Student: The target is an AlpA family phage regulatory protein from Enterobacterales: MKAQNHSLSALPTTGMIRPKNLALLLGISESTIWRKVKNGTLPRPIKLSERVSAFDAIEINHWLVECRGETL

The starting antibody Fv, numbered sequentially along each chain, is: VH: QVQLQQSGPELVRPGASVKMSCKASGYTFTSYFMHWVKQRPGQALEWIGMINPKSGDTTLNQKFRGKATLNVDKSSNTAYMQLSSLTSEDSAVYYCARVDYDADYWGQGTTLTVSS VL: DIQMTQSPASLSASVGETVTITCRASENISNILTWYQQKQGKSPQLLVYNAKNLAEGVPSRFSGSGSGTQFSLKINSLQPEDFGGYFCQHLGLDADTFGGGTKLEVK

Predicted complex (target, then binder):
Amino acid sequence: MKAQNHSLSALPTTGMIRPKNLALLLGISESTIWRKVKNGTLPRPIKLSERVSAFDAIEINHWLVECRGETL
Amino acid sequence: QVQLQQSGPELVRPGASVKMSCKASGYTFTSYFMHWVKQRPGQALEWIGMINPKSGDTTLNQKFRGKATLNVDKSSNTAYMQLSSLTSEDSAVYYCARVDYDADYWGQGTTLTVSS
Amino acid sequence: DIQMTQSPASLSASVGETVTITCRASENISNILTWYQQKQGKSPQLLVYNAKNLAEGVPSRFSGSGSGTQFSLKINSLQPEDFGGYFCQHLGLDADTFGGGTKLEVK
Repeated sequence: MKAQNHSLSALPTTGMIRPKNLALLLGISESTIWRKVKNGTLPRPIKLSERVSAFDAIEINHWLVECRGETL
Repeated sequence: QVQLQQSGPELVRPGASVKMSCKASGYTFTSYFMHWVKQRPGQALEWIGMINPKSGDTTLNQKFRGKATLNVDKSSNTAYMQLSSLTSEDSAVYYCARVDYDADYWGQGTTLTVSS
Repeated sequence: DIQMTQSPASLSASVGETVTITCRASENISNILTWYQQKQGKSPQLLVYNAKNLAEGVPSRFSGSGSGTQFSLKINSLQPEDFGGYFCQHLGLDADTFGGGTKLEVK
């Protein structure tokens, strides 16, 4: 079976997620991540240094709940 | 259908300021950032910046800091860009644009001519 | 800032020919690259996003390829409506960067 099981339980619940890793965990392209940031439909990453940005795992998990329309 | 309708052409003197508009329809205005782009005749596009219409927060290309100011009026679904201290280098077509997941929507452009 | 180098700056071709336009990024940008078409006097129109995905309504004779630092837009069997301007764009966190553009003219 070629299908990969991209479990959301593997998504960190705290700490920082680099854009490439977030793309992998969500099963979408890194470009799609950036298009969503640039149109305002994904939380902006935190700039850790001049060339390094990462997403807050708490914000990403909250965003995922909103995408499903669920209340926790 | 998404539409971005920009204000008409402007002819202004050097040193003046100009304010142009981009009226959005066909979608929830506050749900998407609005982008602004400059294109001089026969030249490449330059990204000016973007504004979150819900909060009014802006991100500007460093090149345009002190030149461009972005605002919105949520009640009229309209984004605005003001350009200050105009010079001939500011003569260009200016576009507003909305980026989506797999599509983009562009206004028709506003032509600015800065002439003595 | 990331710099995008697009080539060629201009290109002459006949209907039915196949052409390729390239963009090179100054550093690895993964697949964060879009291609636009712009007819003279008109606003840009999205052709390709995510380096390889055709936007809705774009004919299959267009294809995007590449990742990292080297990207290409290929147009198979040119049609009369394909002549015009083409450019790439990288979506950056702080600023977007556009390629210098390619003018595709009928021979």

All effects on binding are estimated from structures that are themselves modelled, and none has been tested experimentally.

The first step swaps two light chain (LC) residues, LC N31S and LC D96Y. The asparagine hydrogen-bonds to the backbone of target S31, and the aspartate forms a salt bridge with target K38. Does this give the target a stronger partner?

Tutor: No, a weaker one is predicted, with no reliable binding pose. Losing the charge opposite target K38 is a plausible cause, but the swaps aren't separated.

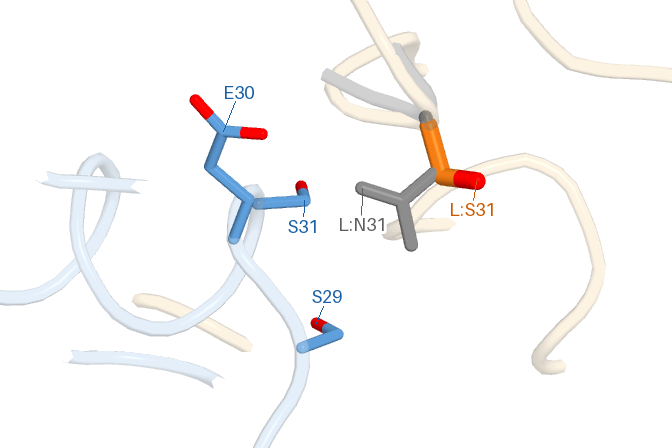
LC N31S is overlaid on the earlier pose by target S29, E30 and S31, with the old side chain gray, the new orange and the target blue. Only one of the repeated predictions is pictured each time, with dashes for its possible hydrogen bonds; the discussion ignores those that don't recur across predictions.

Student: Next, LC E27Y replaces a salt bridge partner of target R51, and LC L91E a leucine resting against target R35. What is the expected consequence?

Tutor: Decline. The complex is too uncertain to read. A lost charge pair or lost nonpolar packing could be responsible.

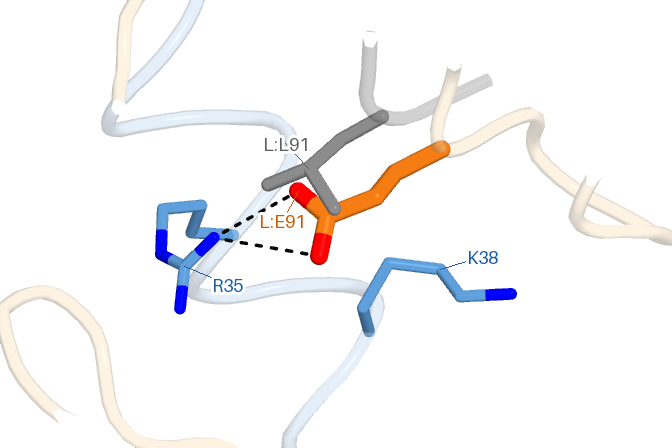
LC L91E is shown with target R35 and K38.

Student: LC L33 grazes target S31, and the LC G92 backbone hydrogen-bonds to target K38. Does LC L33F with LC G92P damage binding?

Tutor: It does; predicted binding suffers, and no clear pose emerges. Proline may distort the loop, or phenylalanine may crowd its neighbours.

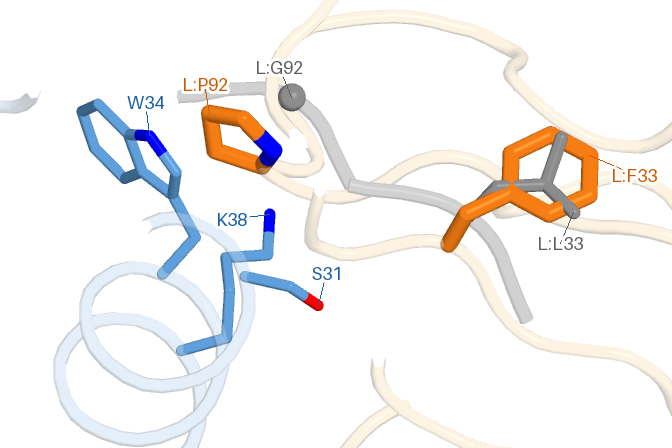
LC G92P and LC L33F are overlaid on the earlier pose near target S31, W34 and K38.

Student: LC L91G alone removes the side chain lying against target R35. Is the interaction likely to be reinforced?

Tutor: No, the model suggests it is undermined. Without a dependable pose, I can only infer that leucine supplies useful packing or steadies the loop.

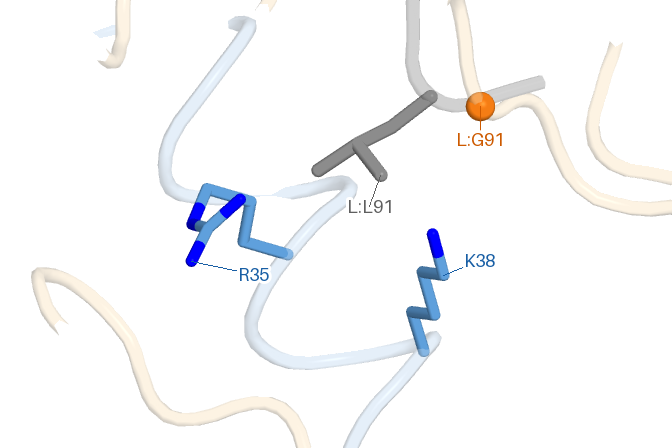
LC L91G appears beside target R35 and K38.

Student: On the heavy chain (HC), D102 only brushes target R35. Would you expect HC D102Y to help engagement?

Tutor: No, I expect it to hinder engagement. The variant has no convincing placement, and that faint original contact doesn't explain why.

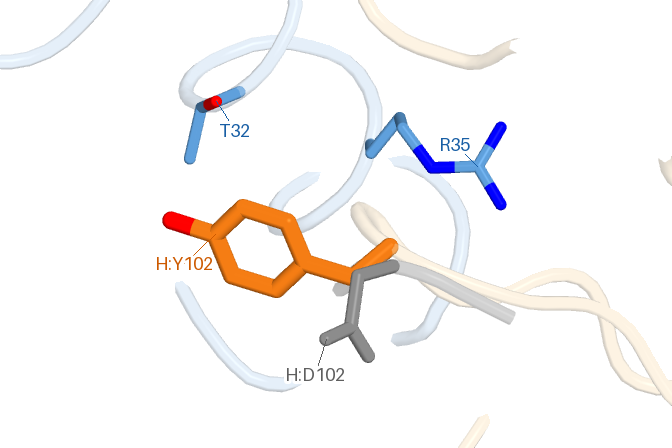
HC D102Y is superimposed on the earlier pose near target T32 and R35.

Student: HC Y32 lies against target N39 and T41, while LC N50 hydrogen-bonds to target S29, S31 and T32. Does HC Y32V with LC N50L make a stronger partner?

Tutor: No, a weaker one in the predictions, with no settled pose. Leucine's side chain cannot make those hydrogen bonds, and valine offers less surface than tyrosine, so either may hurt.

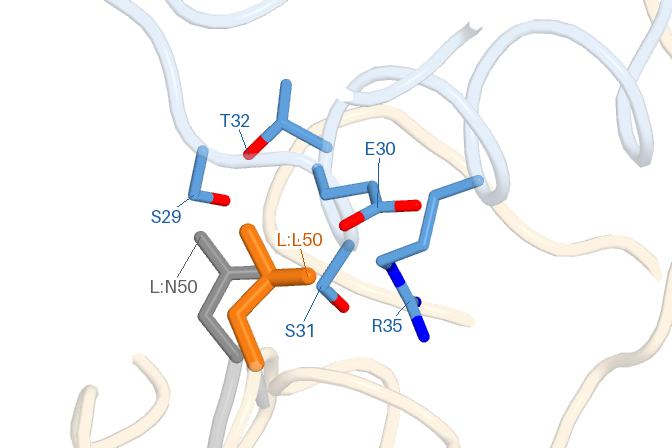
LC N50L is overlaid on the earlier pose among target S29, E30, S31, T32 and R35.

Student: The HC D100 backbone bonds to target R35, and LC L93 touches target W34, R44 and P45. What is the predicted effect of HC D100E with LC L93F?

Tutor: None. The two designs come out about level, so the start remains the incumbent. Glutamate preserves the charge and backbone bond, while phenylalanine meets target W34, P45 and K47, apparently an even trade.

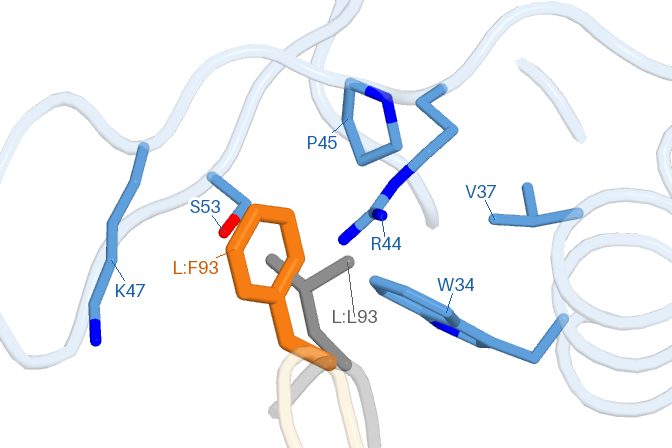
LC L93F is shown with target W34, V37, R44, P45, K47 and S53.

Student: HC D100Y and LC G92A alter residues whose backbones bond to target R35 and K38, respectively. Do they damage binding?

Tutor: They do; modelled binding suffers, and the pose is uncertain. The lost negative charge may matter, or the LC loop may need glycine's flexibility.

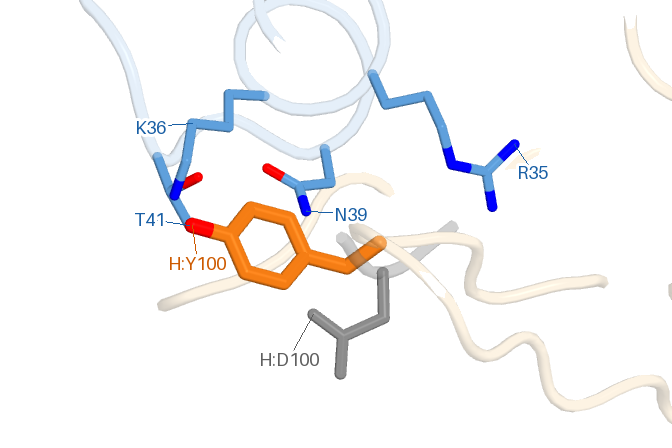
HC D100Y is superimposed on the earlier pose by target R35, K36, N39 and T41.

Student: LC N31 bonds to the backbone of target S31. Is LC N31D likely to reinforce the interaction?

Tutor: Yes, reinforcement is predicted, and this becomes the incumbent. Aspartate keeps that bond, nestles against target S31 and adds a hydrogen bond to target S29. A carboxylate probably suits this cluster of hydrogen bond donors.

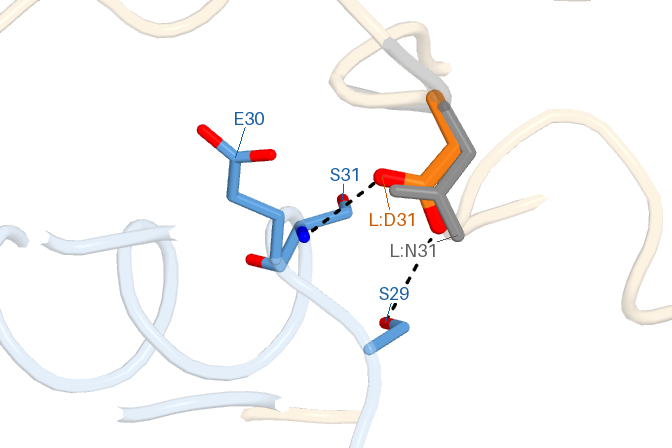
LC N31D appears with target S29, E30 and S31.

Student: HC Y101 now touches target T32 and K36, and LC L93 touches target W34, R44 and P45. Should HC Y101D with LC L93Y help engagement?

Tutor: Yes, it is expected to help, and both swaps are kept. HC D101 retains a backbone bond to target R35 and forms a salt bridge with target K36. LC Y93 extends its packing to target K47 and S53 and hydrogen-bonds to the backbone of target P45. Elsewhere, LC L91 gains contact with target K38, while LC D94 loses a salt bridge to target R44. Either charge pairing or broader packing could explain the gain.

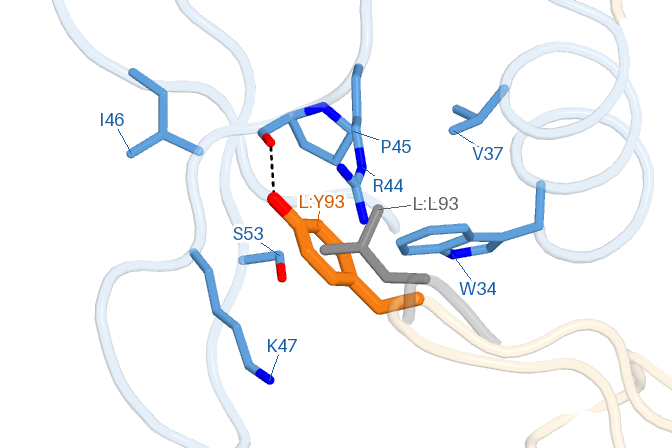
LC L93Y is shown among target W34, V37, R44, P45, I46, K47 and S53.

Student: HC M50 scarcely reaches target K38. Does HC M50W give a stronger partner than the incumbent?

Tutor: No, a weaker one is predicted. Tryptophan does press against target K38, but LC Y93 loses its packing and backbone bond with target R44, and LC D31 its packing with target S31. The added bulk may displace better contacts.

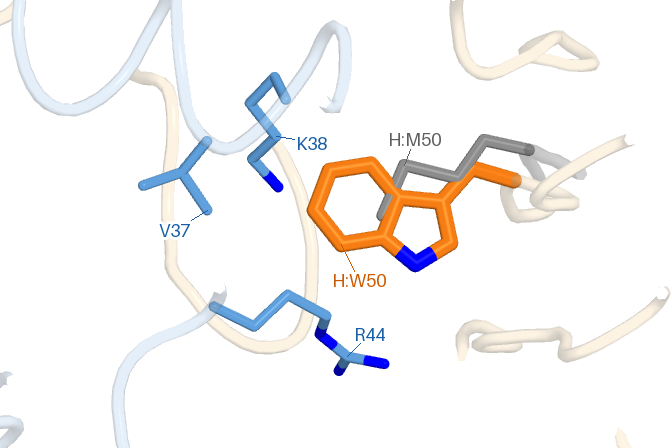
HC M50W appears beside target V37, K38 and R44.

Student: LC I32 contacts target E30, S31 and W34, and LC Y93 covers target W34, R44, P45, K47 and S53. Briefly, what is the predicted consequence of LC I32L with LC Y93V?

Tutor: Decline, and a large one. LC V93 holds only target W34, LC L32 loses target E30, and LC D31 loses its bond to target S29, although LC D94 regains target R44. Valine may be too short for its patch, but the leucine could share the blame.

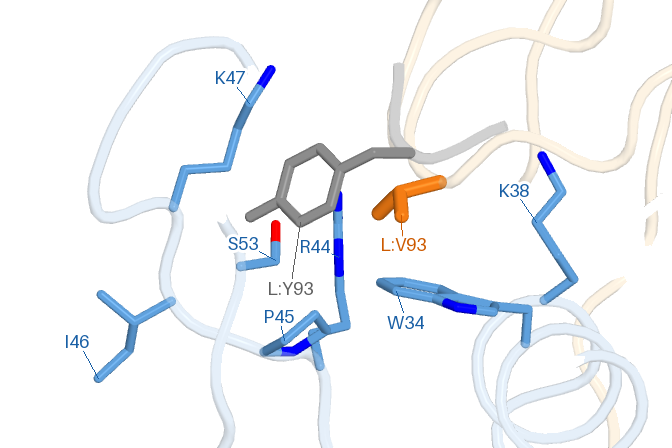
LC Y93V is shown with target W34, K38, R44, P45, I46, K47 and S53.

Student: LC L91 rests against target R35 and K38, and LC Y93 spans the patch around target W34 and P45. Does LC L91M with LC Y93L damage binding?

Tutor: It doesn't; computed binding is about stable, and the incumbent stays. Methionine keeps both contacts, while leucine touches just target W34 and P45. Either tyrosine's extra contacts add little or methionine compensates.

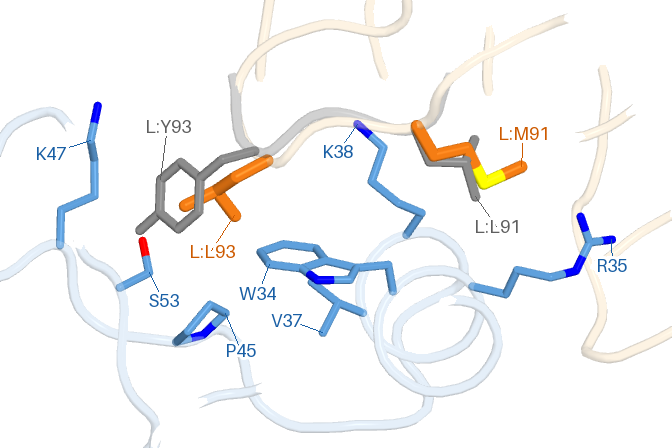
LC Y93L and LC L91M appear with target W34, R35, V37, K38, P45, K47 and S53.

Student: HC D100 bonds through its backbone to target R35, and LC D31 bonds to target S29 and S31. Is HC D100N with LC D31N likely to reinforce the interaction?

Tutor: No, it is predicted to undermine it. HC N100 keeps the backbone bond, but LC N31 merely skims target E30. That fits the earlier benefit of LC D31, though neutralizing HC D100 may also cost something.

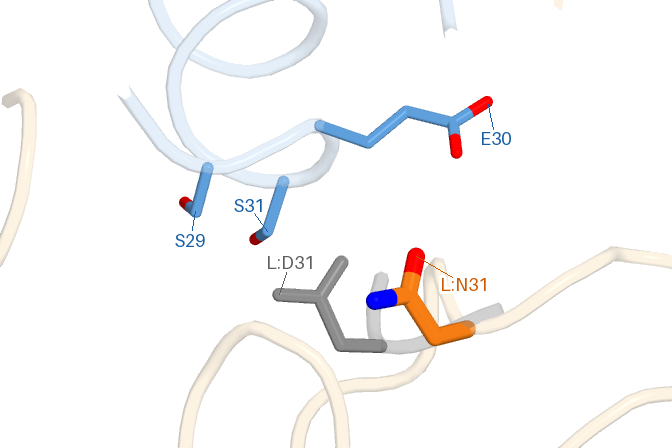
LC D31N is shown beside target S29, E30 and S31.

Student: LC I32 sits against target E30, S31 and W34, while LC K52 has no consistent target contact. Would you expect LC I32V with LC K52D to help?

Tutor: Yes, the predictions say it should, and both join the incumbent. Valine keeps the same partners, LC D52 still lacks a consistent contact, and LC Y93 gains a hydrogen bond to the backbone of target K47. A subtly better fit or attraction to this basic surface might contribute, but the contacts don't settle it.

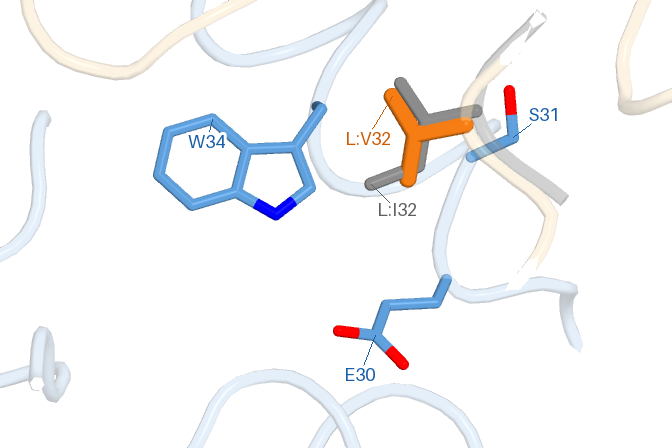
LC I32V appears with target E30, S31 and W34.

Student: Which design comes out best overall?

Tutor: The one carrying HC Y101D with LC N31D, I32V, K52D and L93Y. It is predicted to bind far better than the start, with moderate confidence in its interface: VH: QVQLQQSGPELVRPGASVKMSCKASGYTFTSYFMHWVKQRPGQALEWIGMINPKSGDTTLNQKFRGKATLNVDKSSNTAYMQLSSLTSEDSAVYYCARVDDDADYWGQGTTLTVSS VL: DIQMTQSPASLSASVGETVTITCRASENISDVLTWYQQKQGKSPQLLVYNADNLAEGVPSRFSGSGSGTQFSLKINSLQPEDFGGYFCQHLGYDADTFGGGTKLEVK

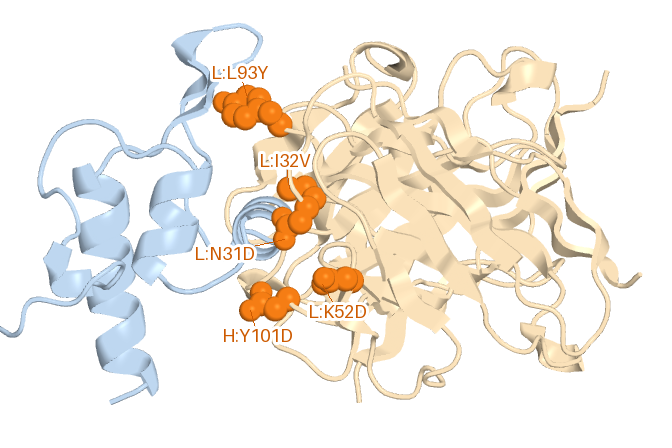
The final complex shows the target in pale blue, the binder in pale orange and the changed side chains as orange spheres.

Student: What does this target want from a binder?

Tutor: The predictions favor acidic side chains facing its basic ones. HC D104 pairs with target R35, HC D101 with target K36, LC D96 with target K38, LC D94 with target R44 and K47, and LC E27 with target R51. Near target S29 and S31 they favor hydrogen bonding from LC N50 and LC D31, the latter being the only gain traced to a single swap.

For packing, they favor valine or isoleucine at LC 32, leucine or perhaps methionine at LC 91, and an aromatic or leucine at LC 93, while HC Y32 and HC F33 cover target N39. They argue against tryptophan at HC 50, tyrosine at HC 102 and glycine at LC 91. Less certainly, since those swaps come paired, they discourage replacing LC G92, shrinking LC 93 to valine or removing the interface's acidic groups.